# Side-chain swaps in a minibinder against ribosomal protein uL6

The target was large ribosomal subunit protein uL6 from the Patescibacteria group.

Target sequence: MSKIGEKPISIKEGVSLLKEEKSLVVKGPKGDLIIPVPEGIEISFNENTVNVKRLSETKKVKALHGTLARLIANAIKGTTEGFNKTLEVVGTGYRAQMEGNTLVLALGYSHPVRFETPEGVKIEVKENKITVSGTNKEAVGRVADKIKKFRKPDPYKGKGIRYLGEKLRLKPGKAAGKTGAAAGGK

Starting binder sequence: DEYDELIEALRAYIASLEAMIRRIEAEGGDSPEGRRRIANLEDILFVFRRRLRRVQRAKAEAERRNQ

Here is the predicted structure of the unmutated complex.
């Protein structure tokens, strides 16, 4: 949000920010992230905030500034609290489990689906729930989407993988899968 | 014009991220540290590529309205 890009960003307890020549390093208890900083943008620190300042008001600088500010805020949160997304596996005979670092899904195909945990995220399975967590918000979201795509929910029977809290109502003629869960966002 | 300046800025930053990834790959990108750095940069690259696509769509829409 551009509003975050224009306000100081709070530095949470346990986070260290190091300004390198062309990068910002965000270190926290859950890990560290490096954000390259382009010319025209300056990072400054006050006591417990970080400011992402534009050195000029050109559209070039504005195009990068808001996105960078959002990435920095997300990195602070991710290296402290972390990000997660939880999925549900729904359907008779559908199952999920971890075998070491590999997610194994029984989804009604002739063979189980095997998904190696990507670098930078953690996948946990409890009962029918799959939780993807990590320090990088975008990475968590991307991995969760990949897992969901192995079997998108059927709008009539609801069998498949859905986000926790996704509204699926089984009814004739409703195309809930019209990417409607994604389209029904805020 | 103004959309072209935005697109140029995004492409330049994206290109710099891509160049950083190539350097890490050449210098030992298969090490655990190298893989983590590449994954970090690829996640940032994803964000900016999405932003670039949004700006490009906005440019195309603006051009249709001026026709």

All structures and binding outcomes here were predicted by computation, and none was measured.

## Variant 1

The starting binder, the first reference, received phenylalanine in place of Val47 and histidine in place of Arg51. Predicted binding was much weaker. Val47 had rested against target Leu71 and Glu138, while Arg51 had hydrogen-bonded to target Thr67 and the backbone of Ala63. The variant could not be placed reliably, so crowding by the larger phenylalanine was only a possible cause.

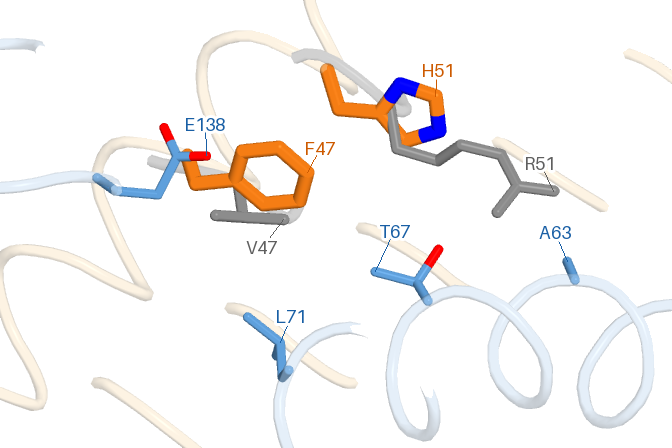
Phenylalanine in place of Val47 and histidine in place of Arg51, with old side chains gray, new ones orange, and target Ala63, Thr67, Leu71 and Glu138 blue. Throughout, dashed lines are the polar contacts of just the one model drawn; the text follows the consensus of the predictions, so the two can differ.

## Variant 2

With lysine in place of Tyr13 and tyrosine in place of Asp43, the design was far less likely to bind, by the model. Tyr13 had touched target Pro36, Pro38 and Leu64 and hydrogen-bonded to the Pro36 backbone. Asp43 had formed a salt bridge with target Arg142. No dependable complex emerged, and losing either the ring or the charge pair could have been responsible.

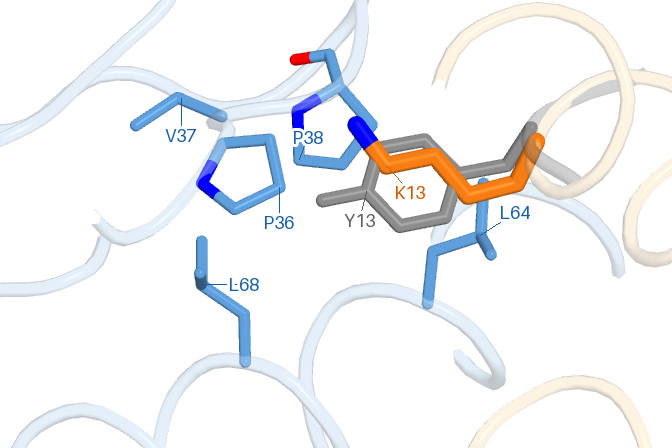
Lysine in place of Tyr13, with target Pro36, Pro38, Leu64 and Leu68.

## Variant 3

Tryptophan in place of Phe46 and phenylalanine in place of Arg51 were together predicted to boost binding. Trp46 lay against target Arg142, as the smaller ring had. Phe51 exchanged the arginine's hydrogen bonds for packing on target Ala63 and Thr67. A broader aromatic face may have suited the flat, charged end of Arg142, although neither swap was tested alone. This variant became the reference.

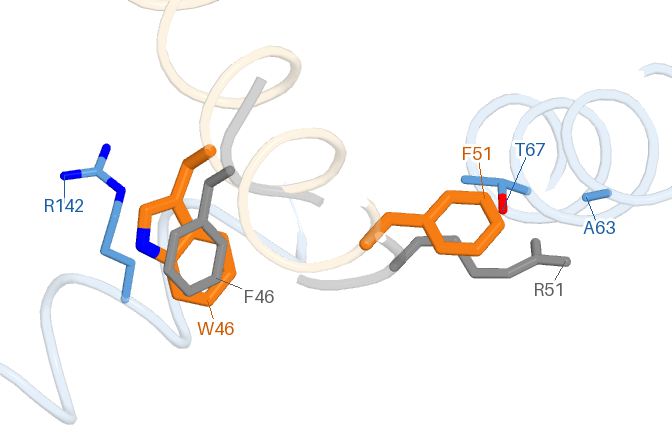
Phenylalanine in place of Arg51 and tryptophan in place of Phe46, with target Ala63, Thr67 and Arg142.

## Variant 4

Phenylalanine in place of Ala9, with lysine in place of Ala39, was predicted to be very harmful. Binder position 9 shifted its contact from target Lys60 to Leu64. Ala39 had touched target Glu119, whereas Lys39 brought a positive charge close to target Arg142. Repulsion was a plausible cost, and binder Phe51 also lost contact with target Thr67.

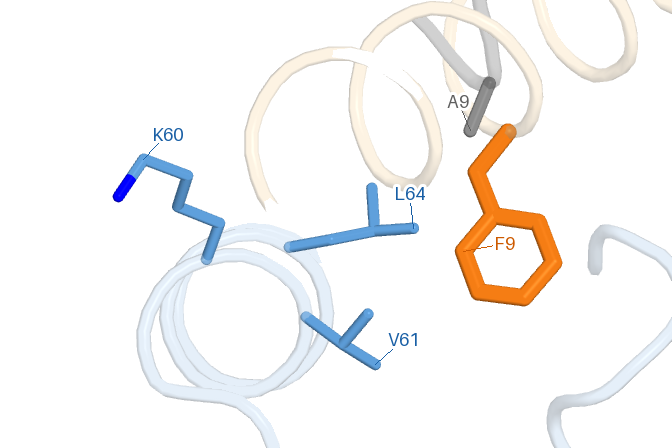
Phenylalanine in place of Ala9, with target Lys60, Val61 and Leu64.

## Variant 5

Methionine in place of Arg37 and tyrosine in place of Phe51 gave weaker predicted binding. Arg37 had only grazed target Ile34, and methionine found no lasting partner. Tyr51 still met target Ala63 but lost Thr67, perhaps because accommodating the added hydroxyl displaced the ring.

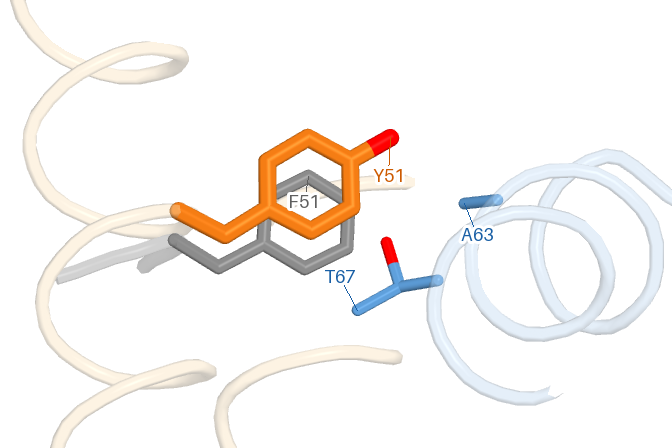
Tyrosine in place of Phe51, with target Ala63 and Thr67.

## Variant 6

This variant carried phenylalanine in place of Leu6 and leucine in place of Asn40, and the model made it much less likely to bind. Leu6 had sat against target Lys60 and Ala63. Asn40 had touched target Leu33 and Ile34 and hydrogen-bonded to the Ile34 backbone. A leucine side chain cannot make that bond, a possible explanation, though the variant's position on the target was too uncertain to confirm it.

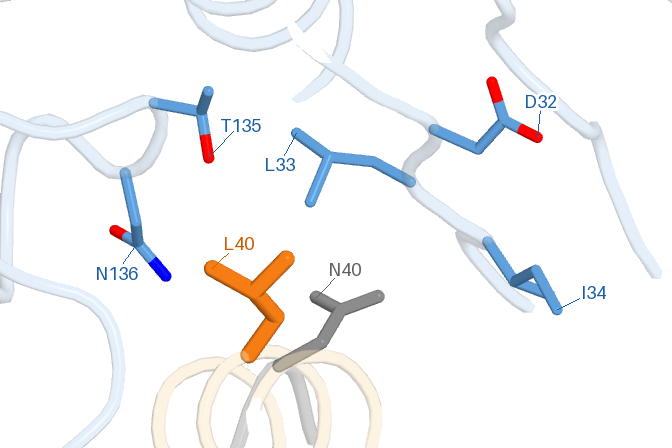
Leucine in place of Asn40, with target Leu33, Ile34 and Asn136.

## Variant 7

Valine in place of Asn40 and asparagine in place of Trp46 were predicted to diminish binding sharply. The model settled on no trustworthy arrangement. One swap removed the amide that had bonded to the target strand at Ile34, and the other removed the ring against target Arg142, so both may have contributed.

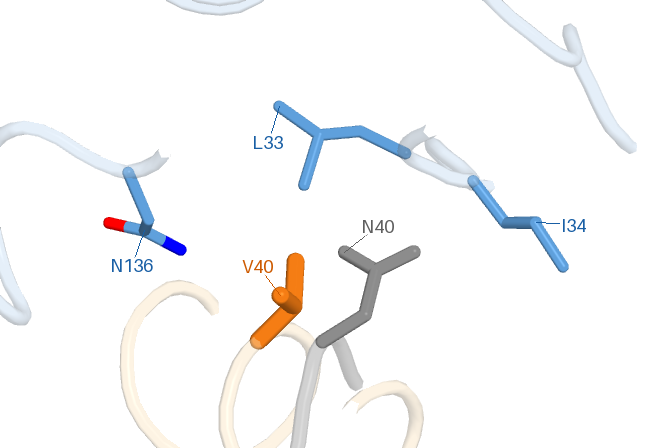
Valine in place of Asn40, with target Leu33, Ile34 and Asn136.

## Variant 8

With aspartate in place of Glu2 and histidine in place of Asn40, predicted binding was far weaker. The shorter Asp2 still touched target Lys59 but lost the salt bridge to it. His40 preserved the hydrogen bond to the target's Ile34 backbone and contacted its Leu33, Ile35 and Asn136, while binder Phe51 slipped off target Thr67. Keeping the hydrogen bond was evidently insufficient, and the bulkier ring or the missing salt bridge may have been the cost.

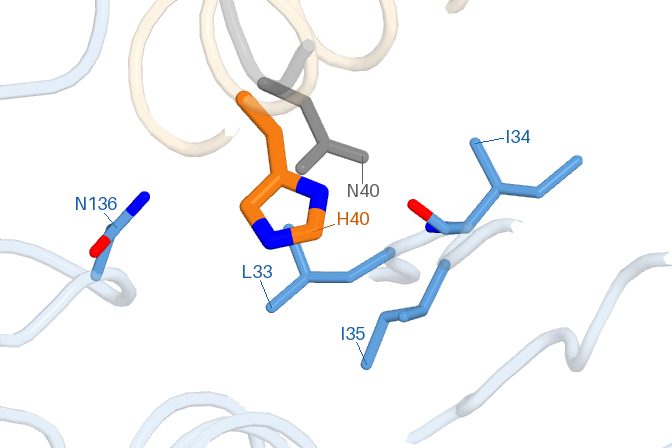
Histidine in place of Asn40, with target Leu33, Ile34, Ile35 and Asn136.

## Variant 9

Asparagine in place of Leu10 accompanied valine in place of Asn40, a pair predicted to be very harmful. Leu10 had only brushed target Leu64, but a polar replacement might have disturbed the binder's own packing. Valine again offered no side-chain hydrogen bond to target Ile34. No reliable complex was available to distinguish these explanations.

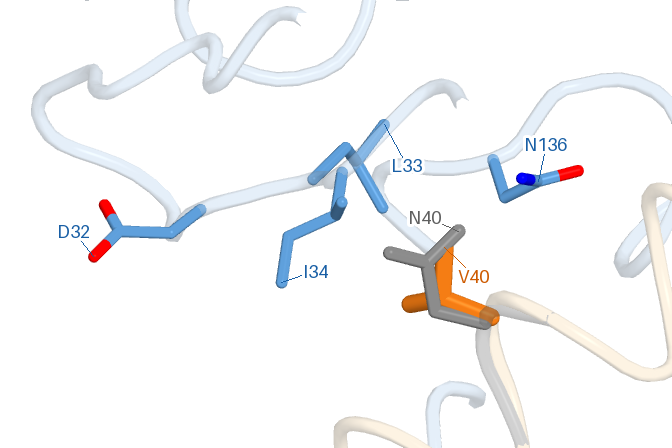
Valine in place of Asn40, with the variant laid onto the reference's pose beside target Asp32, Leu33, Ile34 and Asn136.

## Variant 10

Glutamine in place of Glu5 and glutamate in place of Trp46 left the design much less likely to bind, by the model. Position 5 skimmed target Lys60 both before and after. Glu46 hardly reached target Arg142, despite their opposite charges. Binder Arg50 gained a salt bridge to target Glu138, but this apparently did not make up for the lost aromatic packing.

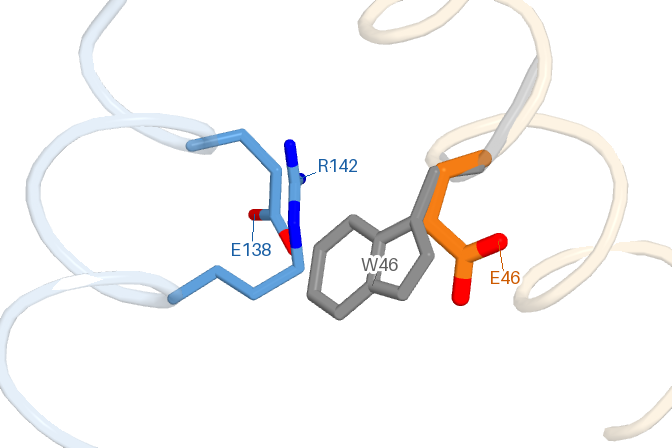
Glutamate in place of Trp46, with target Glu138 and Arg142.

## Variant 11

Isoleucine in place of Leu6, with glutamine in place of Arg11, was predicted to be helpful. Position 6 kept its contact with target Ala63 and moved from Lys60 to Lys59, while binder Ala9 picked up target Leu64. Position 11 had no consistent target contact in either form. Isoleucine's different branching may have seated the first helix better, although an indirect effect of glutamine remained possible. Both swaps were carried into the new reference.

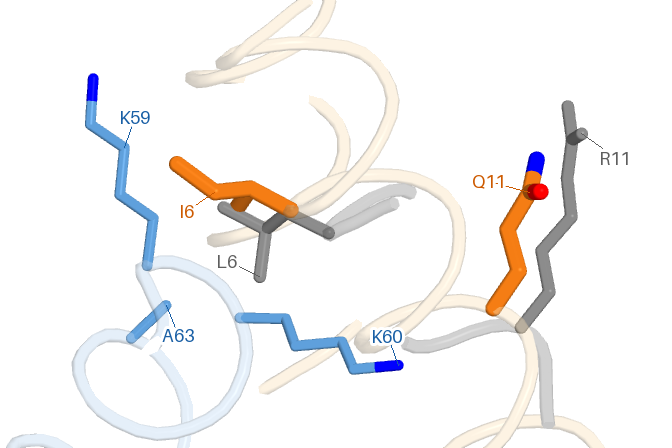
Isoleucine in place of Leu6 and glutamine in place of Arg11, with target Lys59, Lys60 and Ala63.

## Variant 12

Tyrosine in place of Leu17 and asparagine in place of Trp46 were predicted to diminish binding. Tyr17 touched target Pro36 as leucine had, but binder Met20 lost its own contact there, possibly through crowding. Trp46 had reached target Glu138 and Arg142 in the reference, whereas Asn46 held neither, again suggesting the value of a large ring.

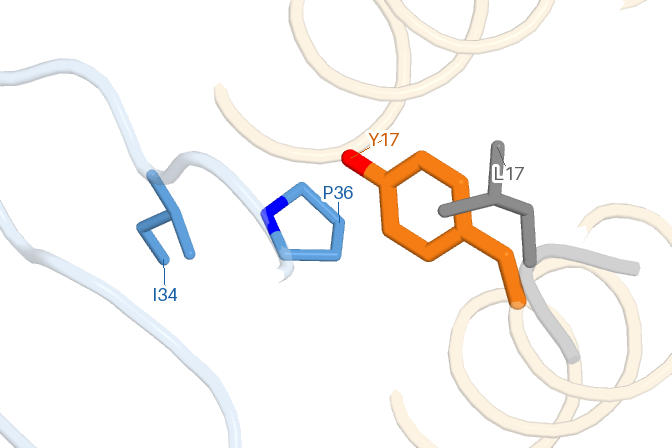
Tyrosine in place of Leu17, with target Ile34 and Pro36.

## Variant 13

The binder next received glutamine in place of Arg35 and valine in place of Ile44, and predicted binding was weaker. Gln35 made fuller contact with target Glu119 than arginine had. Ile44, however, had nestled against target Ile35, while valine only skimmed target Ile34, Pro36 and Leu71. Being one carbon smaller, it probably filled this hydrophobic patch less well.

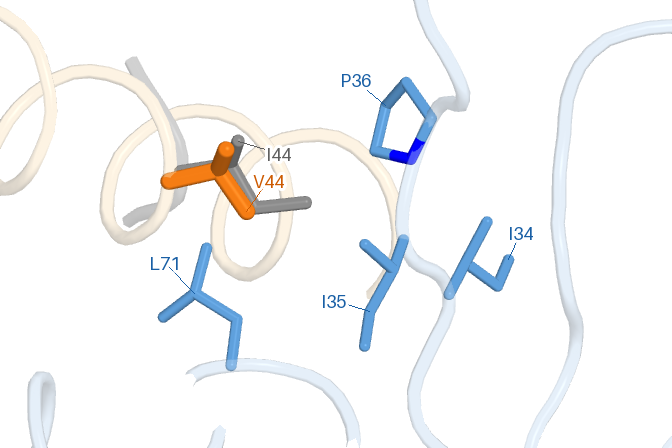
Valine in place of Ile44, with target Ile34, Ile35, Pro36 and Leu71.

## Variant 14

Phenylalanine in place of Leu10 and lysine in place of Asp43 were predicted to diminish binding greatly. Phe10 expanded a marginal contact into packing on target Ala63, Leu64 and Thr67, but binder Phe48 lost target Leu64 and Leu71. Lys43 gave up the salt bridge to target Arg142 and merely grazed target Leu33, Gly120 and Thr135. Charge reversal was a likely cause, though the two phenylalanines may also have competed for space.

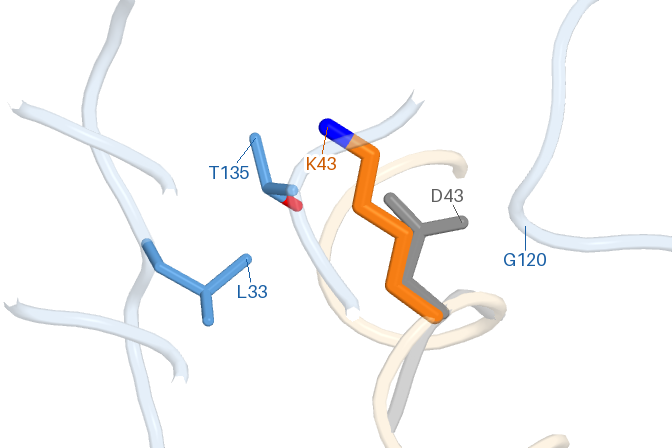
Lysine in place of Asp43, with the old binder laid onto the new pose beside target Leu33, Gly120 and Thr135.

## Variant 15

With phenylalanine in place of Met20 and asparagine in place of Phe51, the design was more likely to bind, by the model. Phe20 kept methionine's contact with target Pro36 and added Ile34. Asn51 traded packing on target Ala63 and Thr67 for a hydrogen bond to Thr67. Binder Tyr13 and Phe48 both gained target Leu68, although some contacts elsewhere lapsed. Wider coverage of the strand, a smaller residue against the helix, or both may have helped. This variant became the reference.

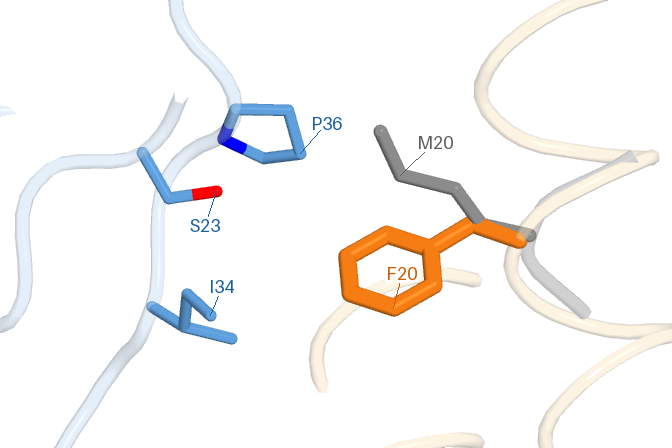
Phenylalanine in place of Met20, with target Ser23, Ile34 and Pro36.

## The final design

Variant 15 was the best overall, with far stronger predicted binding than the start and a confidently modelled interface. It differed from the starting binder by carrying Ile6, Gln11, Phe20, Trp46 and Asn51.

Final binder sequence: DEYDEIIEALQAYIASLEAFIRRIEAEGGDSPEGRRRIANLEDILWVFRRNLRRVQRAKAEAERRNQ

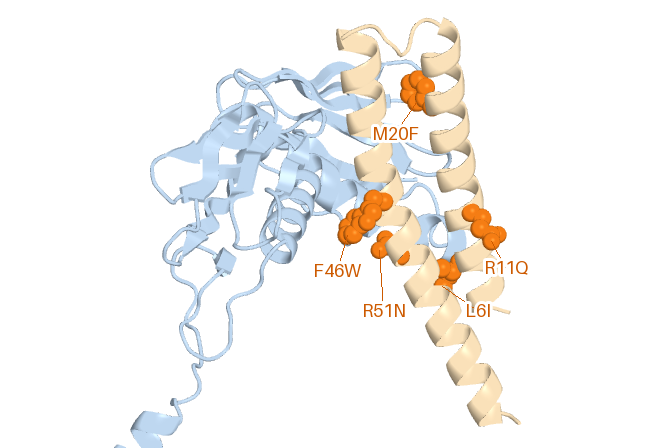
The final complex, with the target pale blue, the binder pale orange, and side chains that differ from the start as orange spheres.

## What the target wants from a binder

Because swaps came in pairs, preferences at single positions remained inferences. The predictions favored a hydrophobic center, with binder Tyr13, Leu17, Phe20 and Leu41 around target Pro36, binder Ile44 against target Ile35 and Leu71, and binder Phe48 on the target helix at Leu64, Thr67 and Leu68.

Around that center, they favored asparagine at binder position 40 to bond to the target's Ile34 backbone, with an acid at 43 and a large aromatic at 46 to meet target Arg142. Binder Glu2 paired with target Lys59, and an aliphatic residue at 6 suited target Ala63. Binder position 51 accommodated either phenylalanine packing or an asparagine hydrogen bond at target Thr67.

The predictions disfavored every variant that replaced binder Asn40 or Asp43, removed the ring at 13 or 46, or shortened Glu2 or Ile44. They also argued against adding positive charge near target Arg142 and against phenylalanine at binder positions 6, 9, 10 or 47.